A glutamine on a helix near the start of the target sits at the heart of this site, surrounded by nanobody side chains. The target is an HTH deoR-type domain-containing protein from Puia dinghuensis, possibly just one domain of it.

Target sequence: MQVSADRMQRMLIILQNLRDSITLNIALLSEQFNTSGRTIRRDLEMLEQHGWVKSAGATRNKQYSLTEEGLKKLNDLD

Starting nanobody: QVQLVESGGGLVQAGGSLRLSCAASGSISSFYFMGWYRQAPGKQRELVATIIGRRIKVYADSVKGRFTISRDNAKNTVYLQMNSLKPEDTAVYYCRHFRLTDYTALNYWGQGTQVTVSS

The two are predicted to dock like this:
């Protein structure tokens, strides 16, 4: 995955929070990284496309969780 | 309540080195994000380096190979070793700690330390 440092930071923090069972709040994340909710959703879509994150529920209220592959990847890196 | 205090800034000639320190008050052993940002006059604050979790490090492309982030958990201190400094590195450097809970985001910034690189 070839991404900017800002995007890499956001995605890794998202994965860390999911590993810690923190419920993701798009608005809080967008505020913390001084970016848009659209950008945070794109980060999540990329993580899902890589098979590290999965989603469930309706478009406006999706719930995200870490896959087994995502957990393994994060643990190998950390 | 966490407070972050940066130190180690100063004036240095191009090609020189500085080591920045960010000391945190209180216990941050459960916090997984520590990072360095910088802001030059007239520019937006930008990410320089971050350490995530225990050992994951991310660097801006402009500093890769020259800067190294590290952490001493016993001292609650994060360091930024800056080598081969360039005039373009001139900025105020800020330390940041960030943590989410289910209810809110806890976001802490230091007051900044000036780094000036002369040619």
């Amino acid at each position: 995955m070839q991404v900017s440092a800002d995007r890499m930071q956001r995605m890794l923090i998202i994965l860390q929070n999911l590993r810690d069972s923190i419920t993701l709040n798009i608005a809080l994340l967008s505020e913390q990284f001084n970016t848009s909710g659209r950008t945070i959703r794109r980060d999540l879509e990329m993580l899902e496309q890589h098979g590290w994150v999965k989603s469930a529920g309706a478009t406006r209220n999706k719930q995200y969780s870490l896959t087994e592959e995502g957990l393994k990847k994060l643990n190998d890196l950390d | 309540q966490v407070q972050l205090v940066e130190s180690g800034g100063g004036l240095v000639q191009a090609g020189g080195s500085l080591r920045l320190s960010c000391a945190a008050s209180g216990s941050i052993s459960s916090f997984y994000f520590m990072g360095w940002y910088r802001q030059a006059p007239g520019k937006q604050r930008e990410l320089v380096a971050t350490i995530i979790g225990r050992r994951i490090k991310v660097y801006a492309d402009s500093v890769k190979g020259r800067f190294t982030i590290s952490r001493d958990n016993a001292k609650n201190t994060v360091y930024l070793q800056m080598n081969s400094l360039k005039p373009e590195d001139t900025a105020v450097y800020y330390c940041r700690h960030f943590r989410l809970t289910d209810y809110t985001a806890l976001n802490y910034w230091g007051q900044g330390t000036q780094v000036t690189v002369s040619s």

That glutamine is Q9, and it meets the nanobody's framework, CDR1 and CDR2. CDR2 also reaches the target's C-terminus at D78, while CDR3 lies over the region around target L29 and Q32. Every structure here is predicted, and every change in binding is computed rather than measured. Each round modifies the baseline, the best design so far, and its substitutions are kept only if predicted binding improves.

Round 1 makes L100→W/D102→T in CDR3. Versus the baseline, this variant is predicted to be the weaker binder. Leucine rests against target N17 and L29, whereas tryptophan leaves L29 for I13 and hydrogen-bonds to N17. Position 102 loses its bond to the backbone of target T23, and binder F98 loses target I13, suggesting that the bulky indole displaces its neighbours.

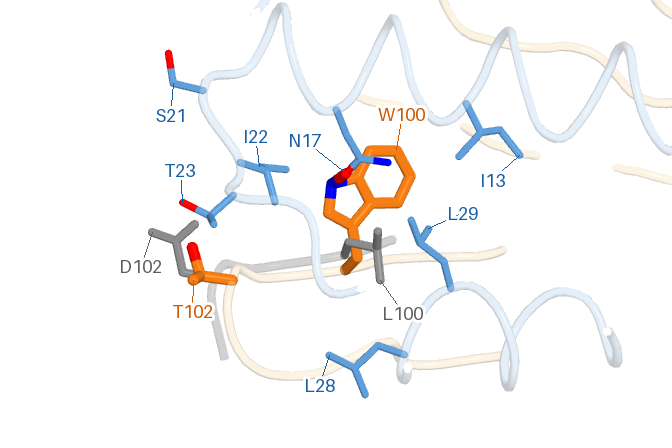
L100→W/D102→T is shown near target I13, N17, T23 and L29, with old side chains gray, new ones orange and target residues blue. Throughout, dashed lines are the polar contacts of just the one model drawn; the text follows the consensus of the predictions, so the two can differ.

Round 2 tries L100→W alone. Predicted binding after this substitution is much weaker. The nanobody cannot be placed reliably, so there are no new contacts to read. Tryptophan is enough to do the damage, perhaps because a rigid double ring cannot fit where leucine does.

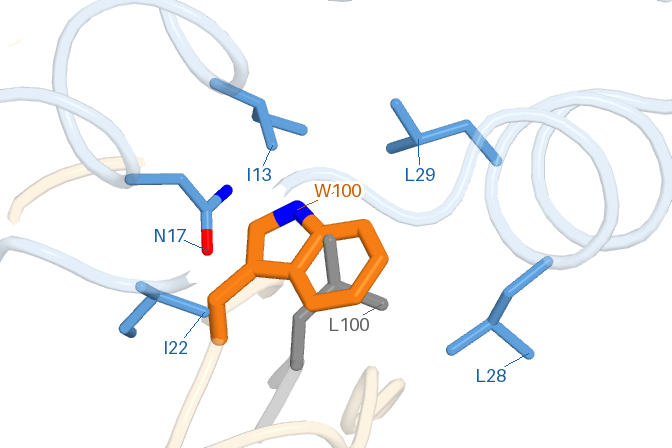
L100→W is shown with target I13, N17 and L29.

Round 3 makes N107→S, also in CDR3. Scoring it suggests poorer modelled binding to the target. Asparagine lies against target Q32, and the shorter serine hydrogen-bonds to it instead. A new hydrogen bond need not be a gain, since both partners must give up bonds to water.

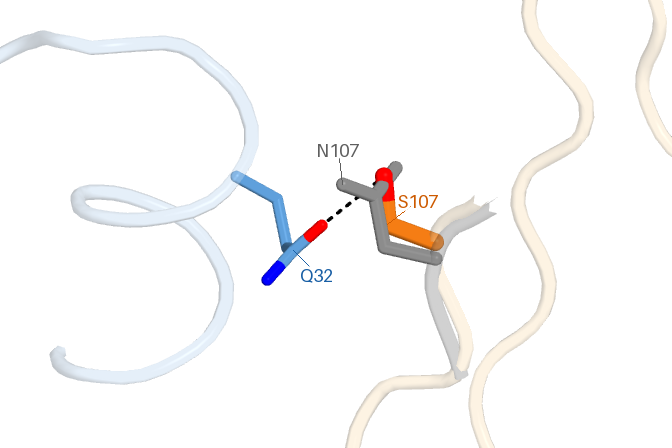
N107→S is shown beside target Q32.

Round 4 moves to CDR2 with I56→M. This variant is expected to bind more strongly than the baseline, and it is carried forward. Methionine keeps isoleucine's contacts with target L12, L77 and D78 and adds L74. Its longer, flexible chain seems to reach further into this cluster of leucines.

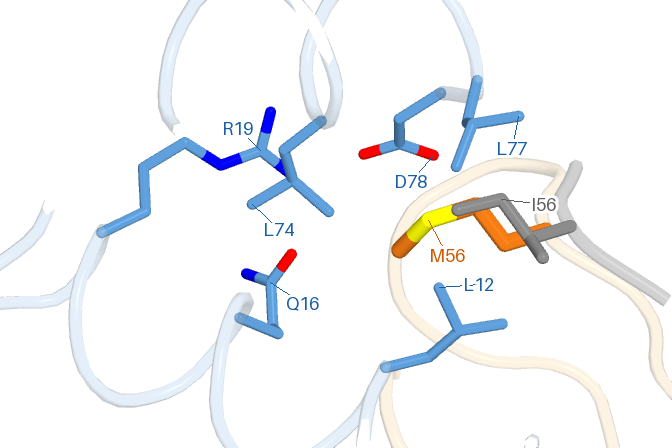
I56→M is shown among target L12, L74, L77 and D78.

Round 5 combines M56→I/F98→L/L100→W/D102→V. Computed binding afterwards is far weaker, and no dependable complex emerges. The set undoes the methionine gain, repeats the costly tryptophan and removes the side chain that bonds to target T23. The share owed to each cannot be separated.

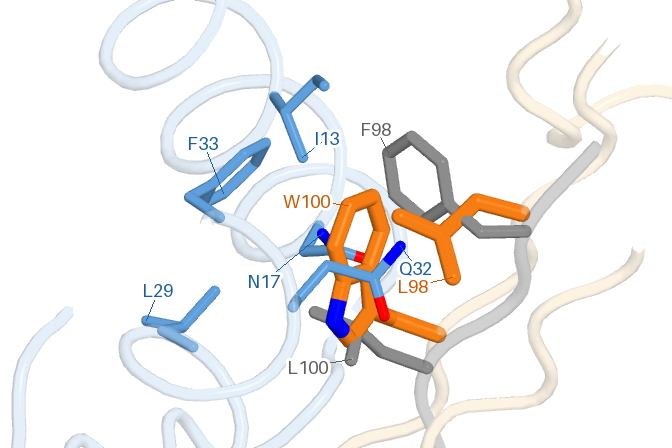
L100→W and F98→L are laid onto the earlier design's pose, near target I13, L29, Q32 and F33.

Round 6 spans all three CDRs with F31→R/I52→L/F98→L/N107→S. Scoring predicts better binding, and this becomes the baseline. Binder F31 has no consistent partner, but arginine forms a salt bridge with target D20, although it also approaches the positive R19. L52 keeps target L12 and I13 while releasing Q9 and Q16, and L98 keeps target Q32 and F33 while releasing I13. Position 107 hydrogen-bonds to target Q32 both before and after, and binder D102 gains contacts with target T23 and N25.

The salt bridge is a tempting explanation, but no variant isolates it. Notice too that N107→S, unfavorable alone, is now kept: a group can improve without every member helping.

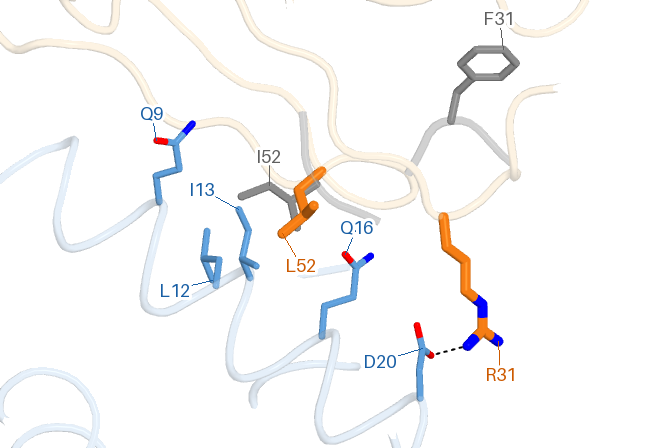
I52→L and F31→R are shown with target L12, I13, Q16 and D20.

Round 7 makes G53→Y/Y59→L in CDR2. Versus the baseline, this is predicted to be a much weaker binder, with no trustworthy placement. G53 only grazes target Q16 and D78, as Y59 does target A5. Glycine may permit a tight turn or leave necessary room, though the change at 59 could also matter.

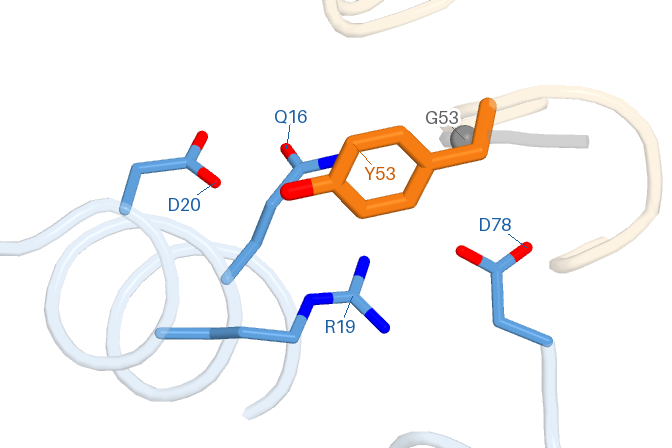
G53→Y is laid onto the earlier design's pose, near target Q16, R19, D20 and D78.

Round 8 pairs G53→E/S107→L. Modelled binding after these substitutions is far weaker, and the arrangement of the complex is uncertain. Leucine cannot supply serine's hydrogen bond to target Q32. Both variants lacking G53 fare badly, which hints that glycine matters, but each carries a second substitution.

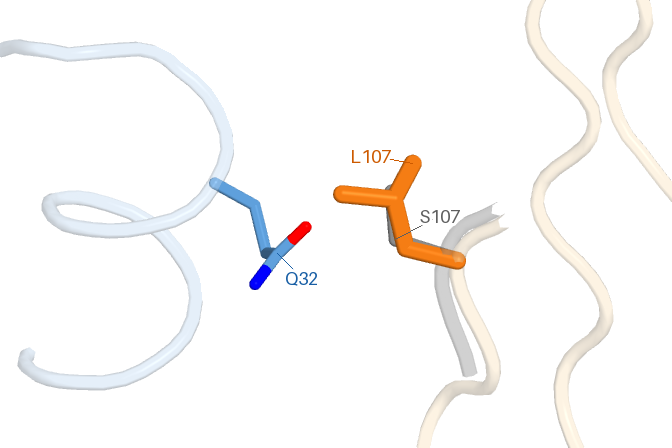
S107→L is laid onto the earlier design's pose, beside target Q32.

Round 9 tries L100→P. Scoring suggests much poorer predicted binding, with no clear docking position. Leucine covers target L29 in the baseline. Proline is shorter, restricts the backbone and lacks an amide hydrogen, so it may both forfeit that contact and bend CDR3.

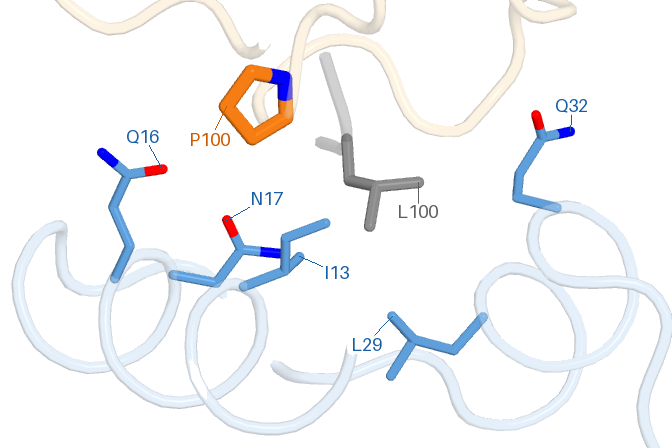
L100→P is laid onto the earlier design's pose, near target N17, L29 and Q32.

Round 10 makes F33→N/D102→T in the binder's CDR1 and CDR3. The variant is predicted to be the stronger binder and replaces the baseline. The phenyl ring against target Q9 and I13 gives way to an amide that hydrogen-bonds to Q16. Nearby, binder L52 regains target Q9 and M56 reaches target Q16, as though the smaller residue lets CDR2 settle in.

T102 preserves aspartate's bonds to target T23 and N25, so the bond lost in round 1 may reflect the accompanying tryptophan. The contacts change most around position 33, but the credit belongs to the pair.

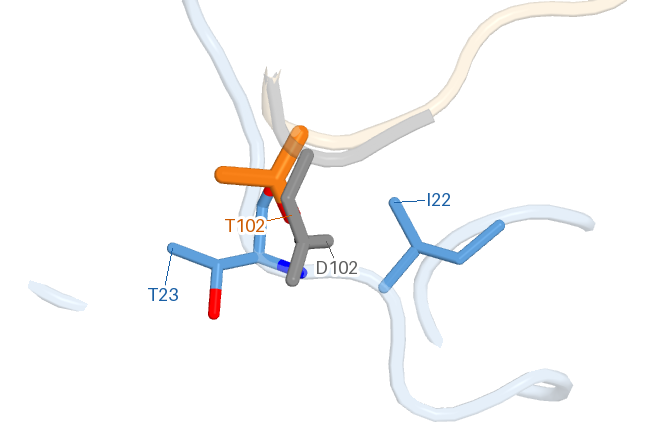
D102→T is shown with target I22 and T23.

Round 11 brings R54→N/T104→L. Predicted binding afterwards is about the same, so neither is kept. Position 54 bonds to target D78 through its backbone, which asparagine can do equally well. Position 104 skims target L28 with either side chain. Added packing of N54 against target D78, and of L100 against target L28, brings no evident benefit.

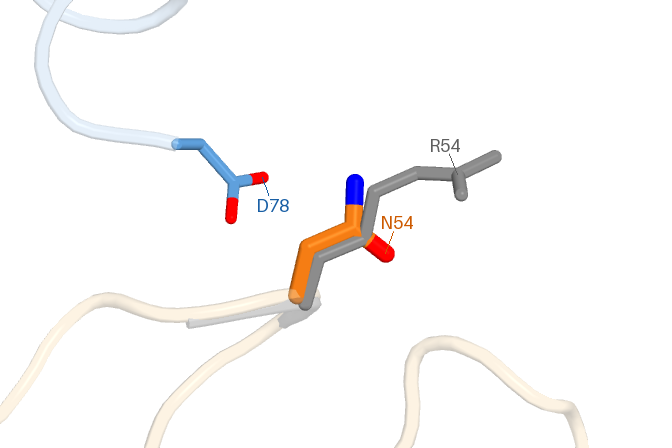
R54→N is shown beside target D78.

Round 12 makes Y103→F/T104→I in CDR3. Scoring predicts essentially unchanged binding, and the baseline stays. Both positions merely brush target L28 before and after, so their extra hydrophobicity probably has little surface to cover.

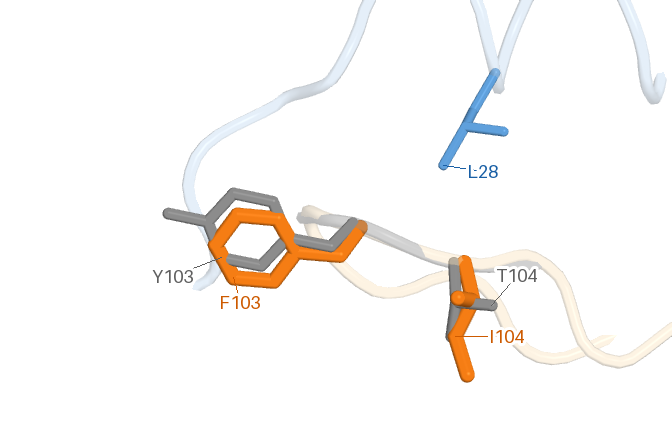
Y103→F/T104→I is shown near target L28.

Round 13 tries L98→H/Y103→V. Versus the baseline, this variant is expected to be the weaker binder. Histidine keeps target F33, touches I13 and hydrogen-bonds to Q32, while V103 stays peripheral. However, binder R96 loses a bond to target Q32, and T102 loses its bonds to target T23 and N25. The local gain seems to come at the expense of the wider CDR3 network.

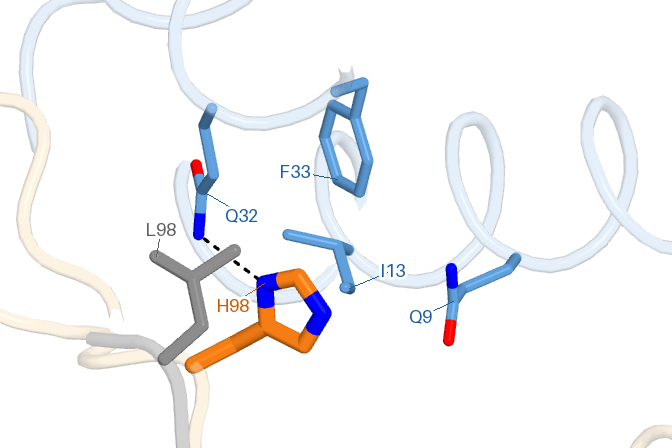
L98→H is shown with target I13, Q32 and F33.

Round 14 returns to CDR2 with L52→I/V58→L. Computed binding after this pair is weaker. Position 52 keeps the same partners, but the longer L58 leaves target A5 for Q9 and L12 while retaining M8. Binder M56 loses target Q16, although the backbone of R31 gains a bond to it. Crowding at 58 is plausible, but isoleucine's different branching may contribute.

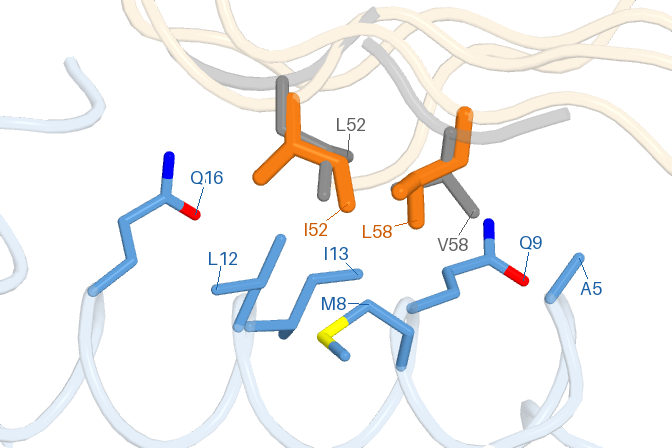
L52→I/V58→L is shown along target A5, M8, Q9, L12 and I13.

Round 15 makes Y59→F. Scoring suggests about the same modelled binding, and tyrosine stays. Either ring scarcely reaches target A5, so the hydroxyl appears to add little at the interface.

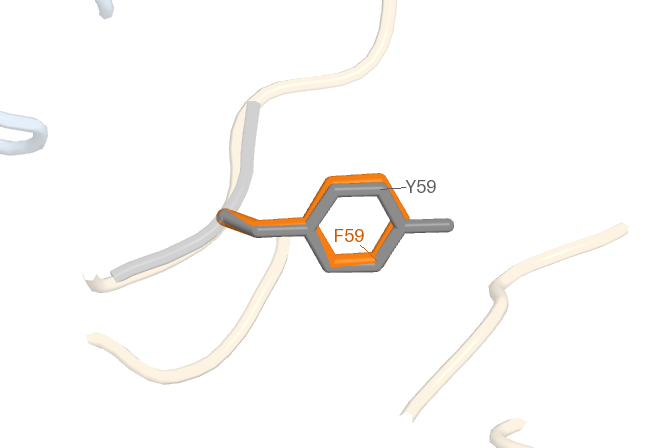
Y59→F is shown with no target residue close enough to be drawn.

Round 16 introduces T50→Y/M56→W. Versus the baseline, this variant is predicted to be by far the weaker binder. Tyrosine spreads over target Q9, L12 and I13 but gives up threonine's hydrogen bond to Q9. Tryptophan retains only target L12 and L77, losing Q16, L74 and D78. Binder L52 and R55 shed contacts too, suggesting that the large rings together pry CDR2 away.

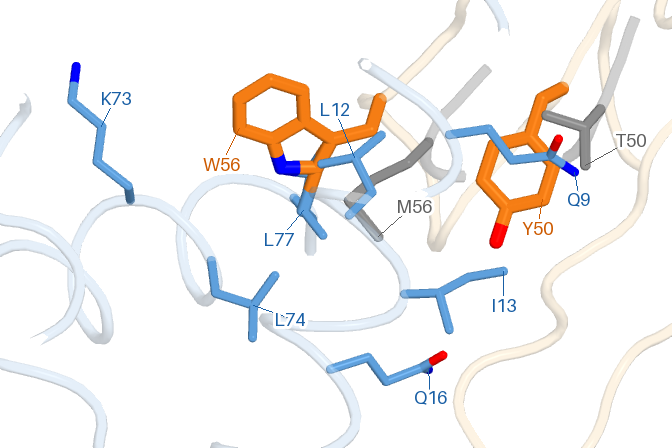
T50→Y/M56→W is shown among target Q9, L12, I13, L74 and L77.

The best design is therefore the one from round 10, carrying F31→R/F33→N/I52→L/I56→M/F98→L/D102→T/N107→S. It is predicted to bind far better than the starting nanobody, and its interface is modelled with confidence.

Final sequence: QVQLVESGGGLVQAGGSLRLSCAASGSISSRYNMGWYRQAPGKQRELVATILGRRMKVYADSVKGRFTISRDNAKNTVYLQMNSLKPEDTAVYYCRHLRLTTYTALSYWGQGTQVTVSS

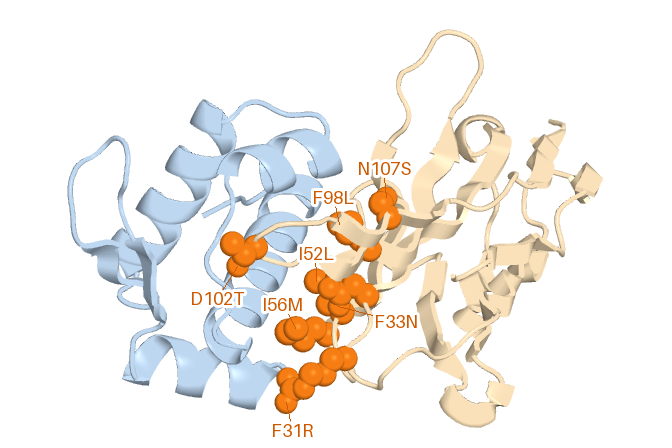
The whole final complex is shown with the target pale blue, the binder pale orange and side chains that differ from the start as orange spheres.

For this target, the predictions favor medium-sized, non-aromatic side chains on the hydrophobic patches. The clearest cases are methionine at binder position 56, reaching target L12, L74 and L77, and leucine at 100, covering target L29. Binder L52, V58 and L98 fit the same pattern, though their evidence comes from combined substitutions.

Around these patches, the favored design supplies polar partners: Y37 and T50 for target Q9, N33 for target Q16, R96 and S107 for target Q32, and T102 for the target loop at T23 and N25. The backbone of binder residues 54 and 55 holds target D78. The value of binder R31 is less certain, since the final model lacks its salt bridge and still places it near target R19.

The predictions argue against tryptophan or proline at 100 and, more tentatively, against large rings at 50 and 56, replacing G53, or disturbing CDR3's hydrogen bonds. Conservative changes at 59 and 103, or a more hydrophobic residue at 104, are expected to offer little.